User: How can a binder cover a largely nonpolar helical surface while accommodating the charged groups around it? The target is a BlaI/MecI/CopY family transcriptional regulator from Eubacteriales.

Target: MEGTKENDVAHLFKKDLAARRWQAGQFSIRCKGVVPLMKRKKAHQLTNSELILMEILWQADHPLCRPEIISAAVNERGEPLFAVSSFHLLVNELLEKGYIKVTNGTGRGRKHARSYAPTLTRNQHFALQIVQSGNFAPMDIPDIVCSLLQYAKVDDASMVLHKIEEQAEQVTAAY

Starting 63-residue minibinder: MTEEERQEAIESLEEAALGFDISMEGMRETGAVNTKQGRSIYKIFKAARRLVMLQLEAVKRMS

Structure prediction before any mutation:
């Protein structure tokens, strides 16, 4: 059985969204019968081991090969975070899910022929999980932002604002 | 990106921008913007909407 509060929280979010539409003069944007507007791909669920591998790649400043990943996959006591024998399964699943890509290796010999890099940032992964959850609509974003600020206990919203403005400048510069 | 994917992105970004517009108008109408915390949230929504509109323009140029 799932945790006792998860279904209650999802139910409350749906009720809150419906109630707020009337105060803002909003129209319902969740058109469940509009098939071409549905996301092409369902939310990807990463296993704990897959997430551990992704965290290793996200913390690196360059693509990593198998020995580097295995060496990094240890806890503070030196114990493996996942079974070494699971490496190829984990990598193949992440490749199939589109979370990592193969890059050209620069190592010597066959065991350094391949390196792996993430295809998305850690924060993009979190955003993807939210967006690809069931019943998500872009209209939910303001409420989700408020919830993030509340749960993170953000005391100084000016730093969040500055970061958003910085991201906007990066988008402008790219185009 | 396929043309279908581009149109889906455009529609999603337009819906997100509308969500921020409606939320900001609701904050003004209810007086939420008149509190310190409400003004901070309002400024964040305004900046986030600007980012959405920049991304929308960028996606439209991909055609």
């Amino acid at each position: 059985m799932e945790g006792t509060k998860e279904n209650d929280v999802a139910h409350l979010f749906k009720k809150d969204l419906a109630a707020r539409r009337w105060q803002a003069g909003q129209f319902s944007i969740r058109c469940k019968g509009v098939v071409p507007l549905m996301k092409r791909k369902k939310a990807h669920q990463l296993t704990n081991s897959e997430l551990i591998l992704m965290e290793i790649l996200w913390q690196a400043d360059h693509p990593l090969c198998r020995p580097e990943i295995i060496s990094a996959a240890v806890n503070e006591r030196g114990e493996p975070l996942f079974a070494v024998s699971s490496f190829h399964l984990l990598v193949n699943e992440l490749l199939e899910k589109g979370y990592i890509k193969v890059t050209n290796g620069t190592g010597r010999g066959r065991k350094h022929a391949r390196s792996y890099a993430p295809t998305l940032t850690r924060n993009q992964h979190f955003a993807l999980q939210i967006v690809q959850s069931g019943n998500f609509a872009p209209m939910d974003i303001p409420d989700i932002v408020c919830s993030l600020l509340q749960y993170a206990k953000v005391d100084d919203a000016s730093m969040v604002l500055h970061k958003i403005e910085e991201q906007a400048e990066q988008v402008t510069a790219a185009y | 990106m396929t043309e279908e994917e581009r149109q889906e992105a455009i529609e999603s970004l337009e819906e997100a921008a509308l969500g921020f517009d409606i939320s900001m108008e609701g904050m003004r109408e209810t007086g939420a913007v008149n509190t310190k915390q409400g003004r901070s949230i309002y400024k964040i929504f305004k900046a986030a909407r600007r980012l959405v509109m920049l991304q929308l323009e960028a996606v439209k140029r991909m055609s």

Advisor: Its side chains must fit the surface without stranding charges away from water. Every structure and effect described here is computed rather than measured.

User: The first trial makes Glu11Leu, Glu15Gln, Ala47Leu and Gln55Met in the binder. Glu11 has no steady partner, Glu15 touches target Pro138 and Met139, Ala47 target Ile164, and Gln55 target Val171. How should this variant rank?

Advisor: Far below the start in predicted binding. No reliable placement emerges, so contacts cannot identify the cause.

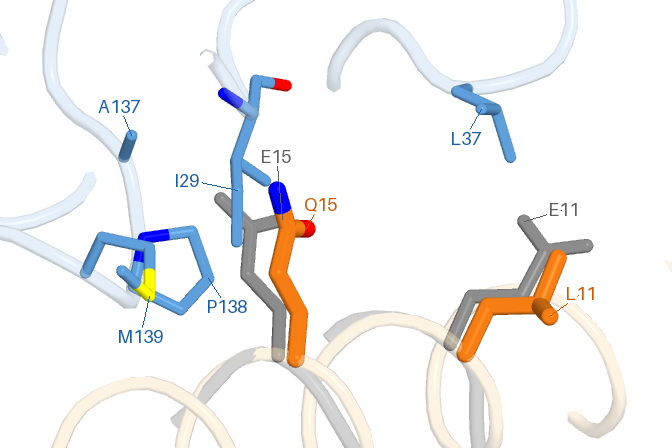
Glu15Gln and Glu11Leu are overlaid on the earlier pose near target Pro138 and Met139, with old side chains gray, new ones orange and target residues blue. The close-ups each come from a single predicted structure, whose polar contacts are dashed; the discussion ignores those that don't recur across predictions.

User: Do Lys43Ile, Ile44Tyr, Phe45Asp and Arg50Tyr strengthen the modelled hold? Lys43 meets target Leu161, Ile44 target Ala157 and Val160, and Phe45 target Pro142 and Val145, while Arg50 pairs with target Glu169.

Advisor: No, predicted binding gets much weaker, with no dependable pose. Putting aspartate against a nonpolar patch is one plausible cost.

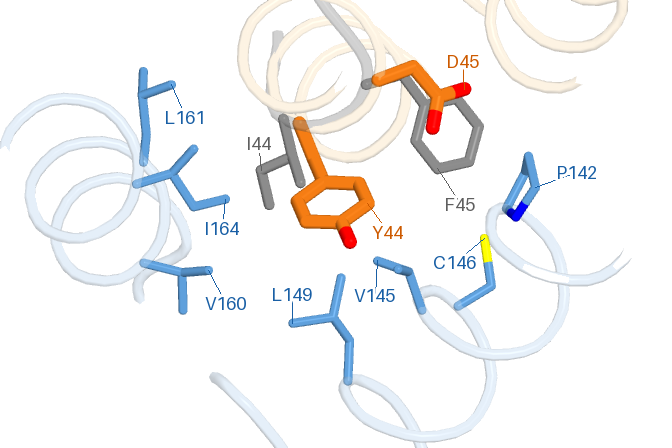
Ile44Tyr and Phe45Asp are overlaid on the earlier pose near target Val145 and Val160.

User: Are Ser12Ile, Ala16Gly, Ser23Val and Lys43Tyr likely to reinforce the interaction? Ser12 and Ala16 graze target Pro138, Ser23 meets target Pro142, and Lys43 target Leu161.

Advisor: No, it is predicted to be badly undermined, leaving the placement uncertain. Glycine may loosen the first helix.

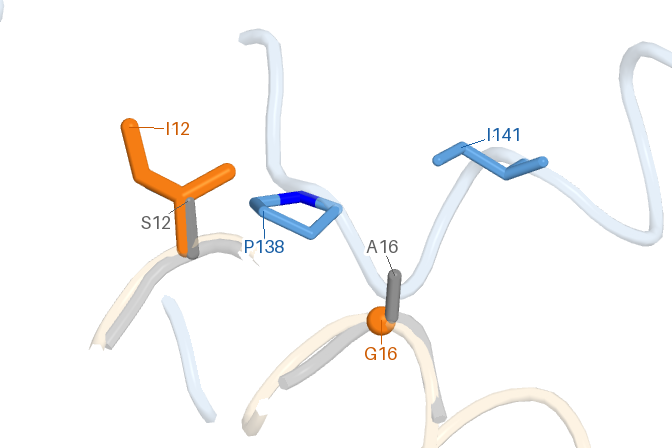
Ser12Ile and Ala16Gly are overlaid on the earlier pose beside target Pro138 and Ile141.

User: Where do Ile44Leu, Gln55Met and Val59Ala rank? Ile44 touches target Ala157 and Val160, Gln55 target Val171, and Val59 nothing consistently.

Advisor: About level with the start in predicted binding, so they are not kept. The binder shifts and Leu44 adds target Leu161 and Ile164, while Met55 only brushes target Val171. Extra contacts need not mean improvement.

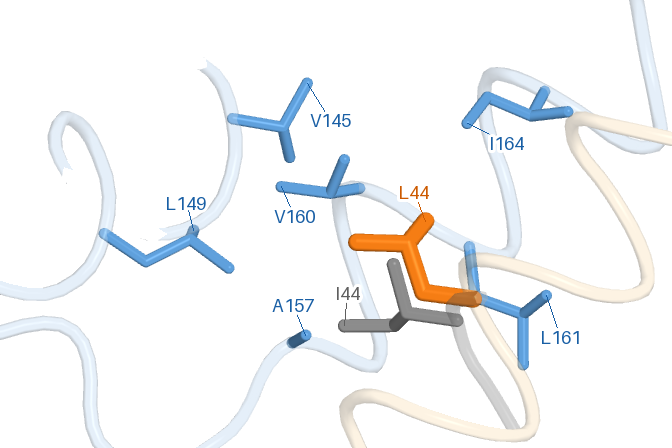
Ile44Leu appears among target Ala157, Val160, Leu161 and Ile164.

User: Do Gly19Ile, Ile22Phe and Leu54Ile tighten the computed hold? Gly19 and Ile22 skim target Met139, and Leu54 rests on target Ala168.

Advisor: No, predicted binding weakens greatly, and no convincing complex forms. Added bulk on the first helix may crowd the interface.

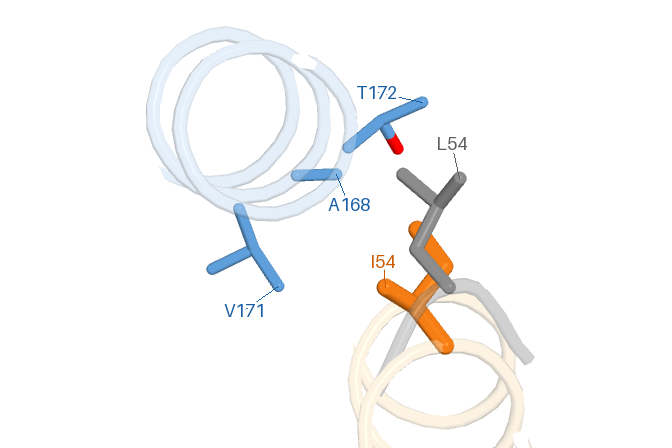
Leu54Ile appears beside target Ala168, Val171 and Thr172.

User: Are Ala48Leu and Leu51Val likely to reinforce the interaction? Ala48 grazes target Ile164, and Leu51 lies against target Gln167 and Ala168.

Advisor: Yes, the predicted gain is large, and both enter the running best. In a shifted pose, Leu48 reaches target Val145 and Ile164, while Val51 keeps its partners. Leucine probably fills space that alanine leaves empty, though neither substitution is tested alone.

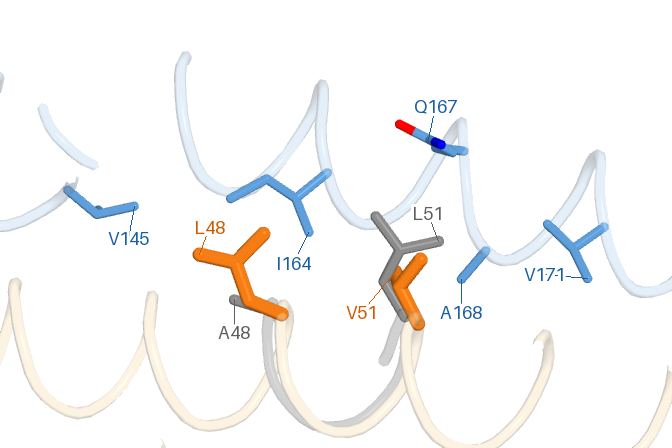
Leu51Val and Ala48Leu appear with target Val145, Ile164 and Ala168.

User: How do Gln37Ile, Ser40Asp, Leu54Pro and Arg61His rank against that design? Gln37 and Arg61 lack steady partners, Ser40 brushes target Ala157, and Leu54 meets target Ala168.

Advisor: Above it in predicted binding, so all are carried forward. The binder shifts, with Ile37 and Asp40 on target Ala157, Pro54 on target Tyr175, and Lys36 forming a salt bridge to target Asp156. These gains may outweigh proline's helix strain and the repulsion between Asp40 and target Asp156.

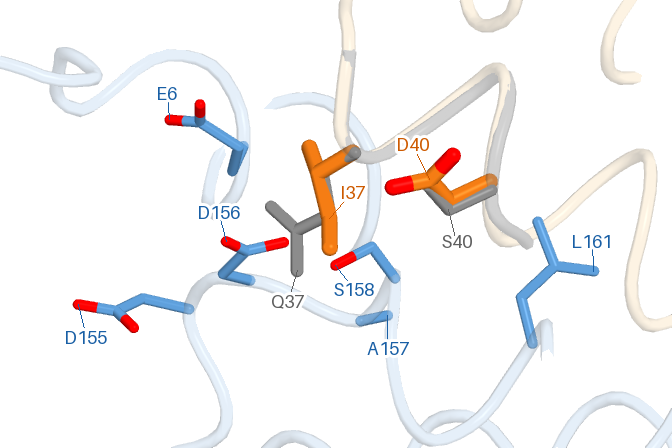
Ser40Asp and Gln37Ile appear near target Asp156 and Ala157, with the old binder overlaid on the new pose.

User: Do Ala47Val, Gln55Lys and Ala58Met strengthen the modelled hold? Ala47 now touches target Glu165, while Gln55 and Ala58 skim target Tyr175.

Advisor: Yes, predicted binding strengthens, making this the running best. As the pose adjusts, Val47 adds target Ile164, and Lys55 and Met58 settle against target Tyr175, which also hydrogen-bonds to the binder's Val51 backbone. The new side chains plausibly cover that ring better.

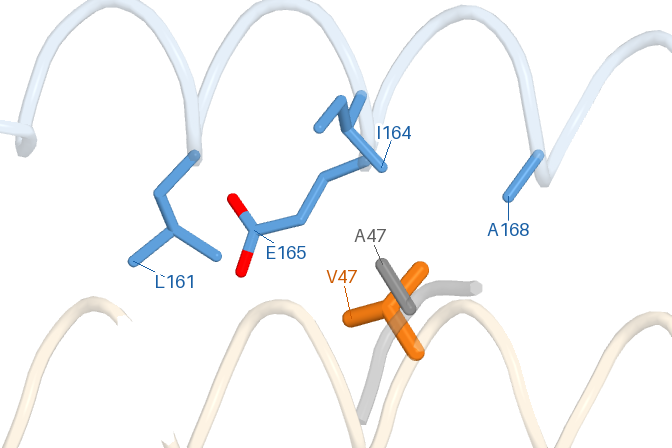
Ala47Val appears beside target Ile164 and Glu165.

User: Are Ile37Leu, Val47Leu and Met58Trp likely to reinforce it? Ile37 touches target Val9, Asp156 and Ala157, Val47 target Ile164 and Glu165, and Met58 target Tyr175.

Advisor: No, binding is expected to suffer. Leu47 keeps its partners, but Leu37 makes only glancing contacts and Trp58 loses the tyrosine. Shape seems to matter beyond being nonpolar.

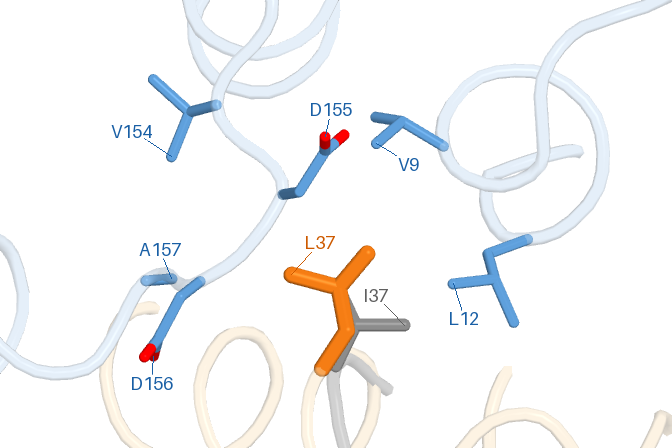
Ile37Leu appears near target Val9, Asp156 and Ala157.

User: Where do the reversions Asp40Ser, Val47Ala, Leu48Ala and Lys55Gln rank? Asp40 hydrogen-bonds to the target's Ser158 backbone, Val47 and Leu48 cover target Ile164, and Lys55 meets target Tyr175.

Advisor: Far below the running best in the prediction, without a trustworthy pose. The alanines probably leave target Ile164 poorly covered.

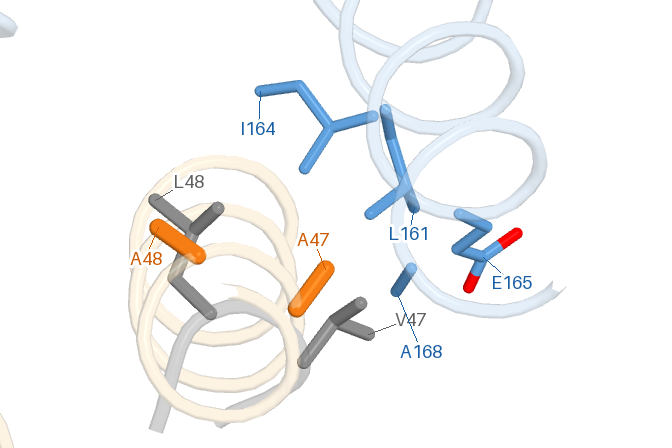
Val47Ala and Leu48Ala appear by target Leu161 and Ile164.

User: Do Leu18Glu, Gly26Arg, Lys36Pro and Lys55Arg improve the computed grip? Leu18 touches target Met139, Gly26 nothing steadily, Lys36 target Met1 and Asp156, and Lys55 target Tyr175.

Advisor: No, predicted binding stays roughly where it is, and none is kept. Glu18 and Arg55 retain their partners in a shifted pose, Arg26 reaches target Phe27, and Pro36 loses its contacts. The salt bridge may be dispensable, or its loss offset.

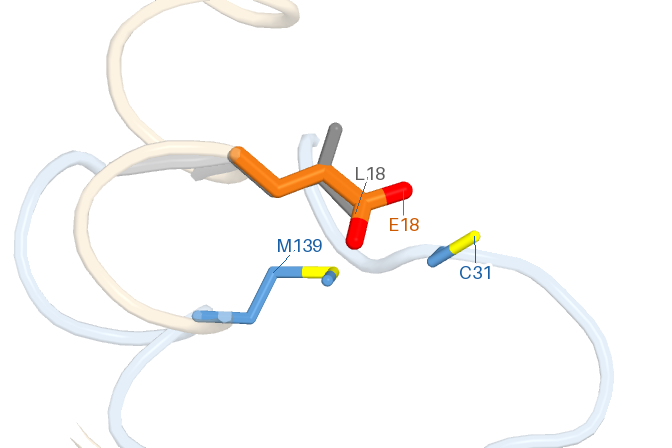
Leu18Glu appears near target Cys31 and Met139, with the old binder overlaid on the new pose.

User: Are Glu15Gln, Ile37Glu and Lys55His likely to reinforce the interaction? Glu15 meets target Pro138 and Met139, Ile37 target Val9, Asp156 and Ala157, and Lys55 target Tyr175.

Advisor: No, it is predicted to be undermined. Gln15 keeps its contacts and His55 hydrogen-bonds to target Tyr175, but Glu37 disengages, perhaps repelled by the target's acidic loop.

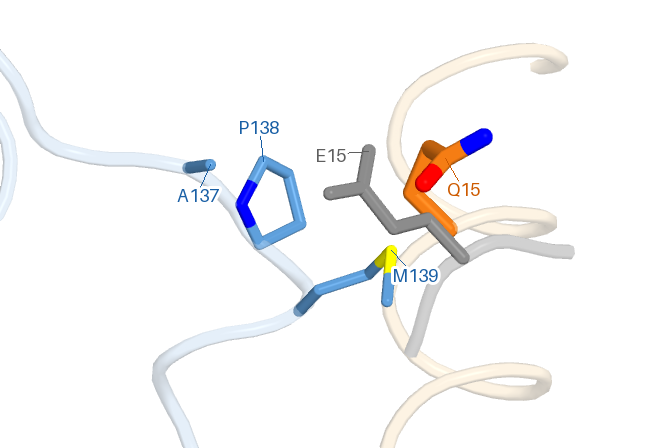
Glu15Gln appears beside target Pro138 and Met139.

User: How should Phe45Ile, Val47Lys and Lys55Thr rank? Phe45 covers target Pro142 and Val145, Val47 target Ile164 and Glu165, and Lys55 target Tyr175.

Advisor: Far below the running best in modelled binding, with the placement unresolved. Losing the aromatic ring and bringing charge beside target Ile164 could both contribute.

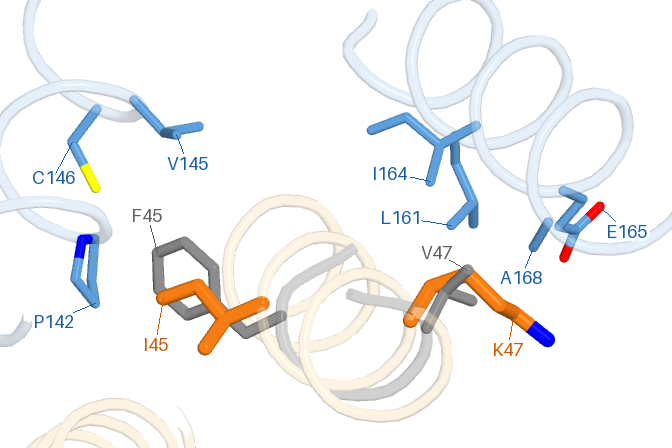
Val47Lys and Phe45Ile appear with target Pro142, Val145 and Ile164.

User: Do Glu11Asp and Lys55Val strengthen the modelled hold? Glu11 now forms a salt bridge with target Lys32, and Lys55 lies against target Tyr175.

Advisor: No, predicted binding gets weaker. The bridge disappears, Val55 only grazes the tyrosine, and binder Val51 loses its backbone hydrogen bond. Both replacements may be too short.

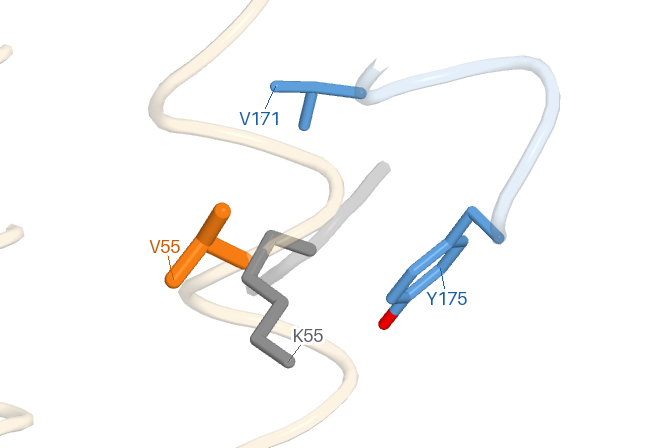
Lys55Val appears near target Val171 and Tyr175.

User: Are Glu15Ile, Ala16Ile, Phe20Ile and Gly38Met likely to reinforce the interaction? Glu15 touches target Pro138 and Met139, Ala16 skims target Pro138 and Ile141, Phe20 covers target Ile141 and Pro142, and Gly38 has no steady partner.

Advisor: No, a large loss is predicted, with no credible pose. Isoleucine may be unable to replace phenylalanine's broad face, though that change is not isolated.

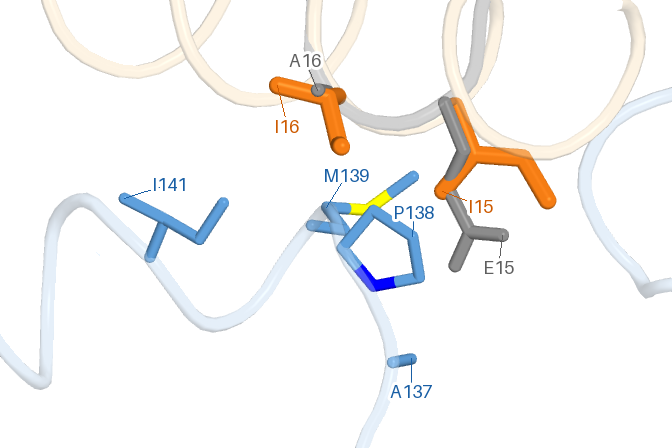
Glu15Ile and Ala16Ile are overlaid on the earlier pose near target Pro138 and Ile141.

User: Where do Ala16Leu, Lys43Pro and Phe45Glu rank? Ala16 brushes target Pro138 and Ile141, Lys43 meets target Leu161, and Phe45 target Pro142 and Val145.

Advisor: Far below the running best in computed binding, and the arrangement is uncertain. Proline may disrupt the second helix, while glutamate is a poor match for a nonpolar patch.

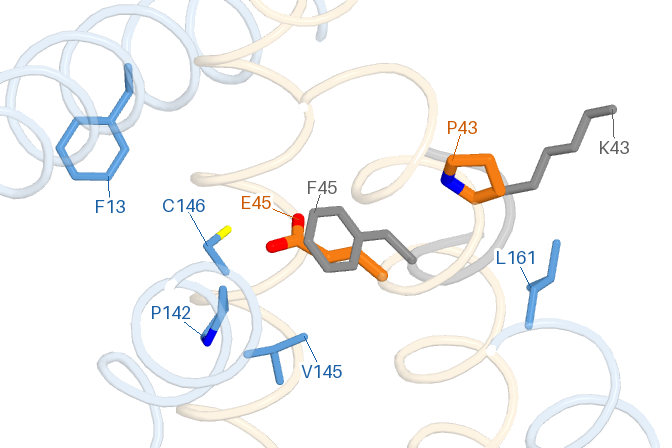
Phe45Glu and Lys43Pro appear with target Pro142, Val145 and Leu161.

User: Do Ile22Leu and Lys55Val tighten the modelled hold? Ile22 now lacks a steady partner, and Lys55 touches target Tyr175.

Advisor: No, predicted binding weakens. Leu22 grazes target Arg20 and Ala24. Val55 still meets the tyrosine, but binder Pro54 and the Val51 backbone lose it. Both Lys55Val variants lose that hydrogen bond, suggesting that valine unsettles its neighbours.

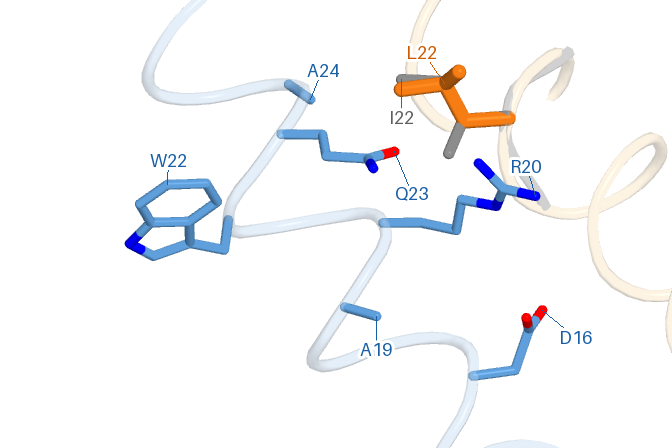
Ile22Leu appears near target Arg20 and Ala24.

User: Are Ser23Thr, Lys36Glu, Lys43Val and Leu48Asn likely to reinforce the interaction? Ser23 touches target Pro142, Lys36 target Met1 and Asp156, Lys43 target Leu161, and Leu48 target Ile164.

Advisor: No, it is predicted to be severely undermined, with no reliable placement. Glutamate facing target Asp156 and polar asparagine against target Ile164 are both plausible causes.

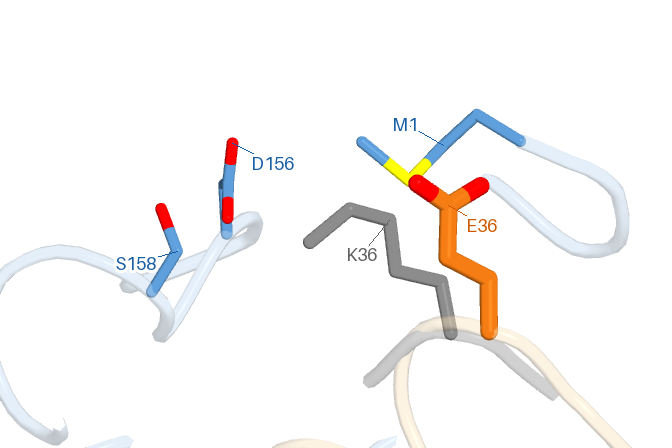
Lys36Glu is overlaid on the earlier pose near target Met1 and Asp156.

User: Which design is best overall, and what does this target want?

Advisor: The eighth trial's design, far above the start in predicted binding. It carries Gln37Ile, Ser40Asp, Ala47Val, Ala48Leu, Leu51Val, Leu54Pro, Gln55Lys, Ala58Met and Arg61His.

Final sequence: MTEEERQEAIESLEEAALGFDISMEGMRETGAVNTKIGRDIYKIFKVLRRVVMPKLEMVKHMS

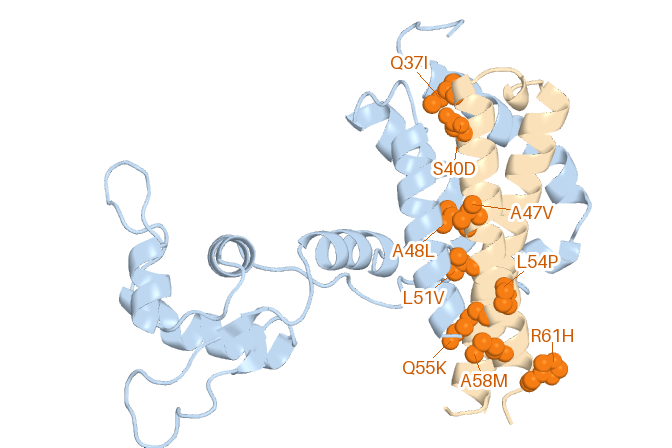
The final complex shows the target pale blue and the binder pale orange, with side chains differing from the start as orange spheres.

The predictions favor a fitted nonpolar face on the binder's second helix: Ile37 against target Val9 and Ala157, Ile44, Val47 and Leu48 around target Ile164, and Val51 on target Ala168 and Thr172. They favor aromatic Phe20 and Phe45 around target Pro142, and long, flexible side chains at binder positions 55 and 58 against target Tyr175. At the edges, binder Glu11 pairs with target Lys32, and binder Asp40 hydrogen-bonds to the target's Ser158 backbone.

They disfavor charge at binder positions 37, 45 and 47, small or polar residues at 48, valine at 55 and tryptophan at 58. Because the substitutions come in groups, each single-position preference remains an inference.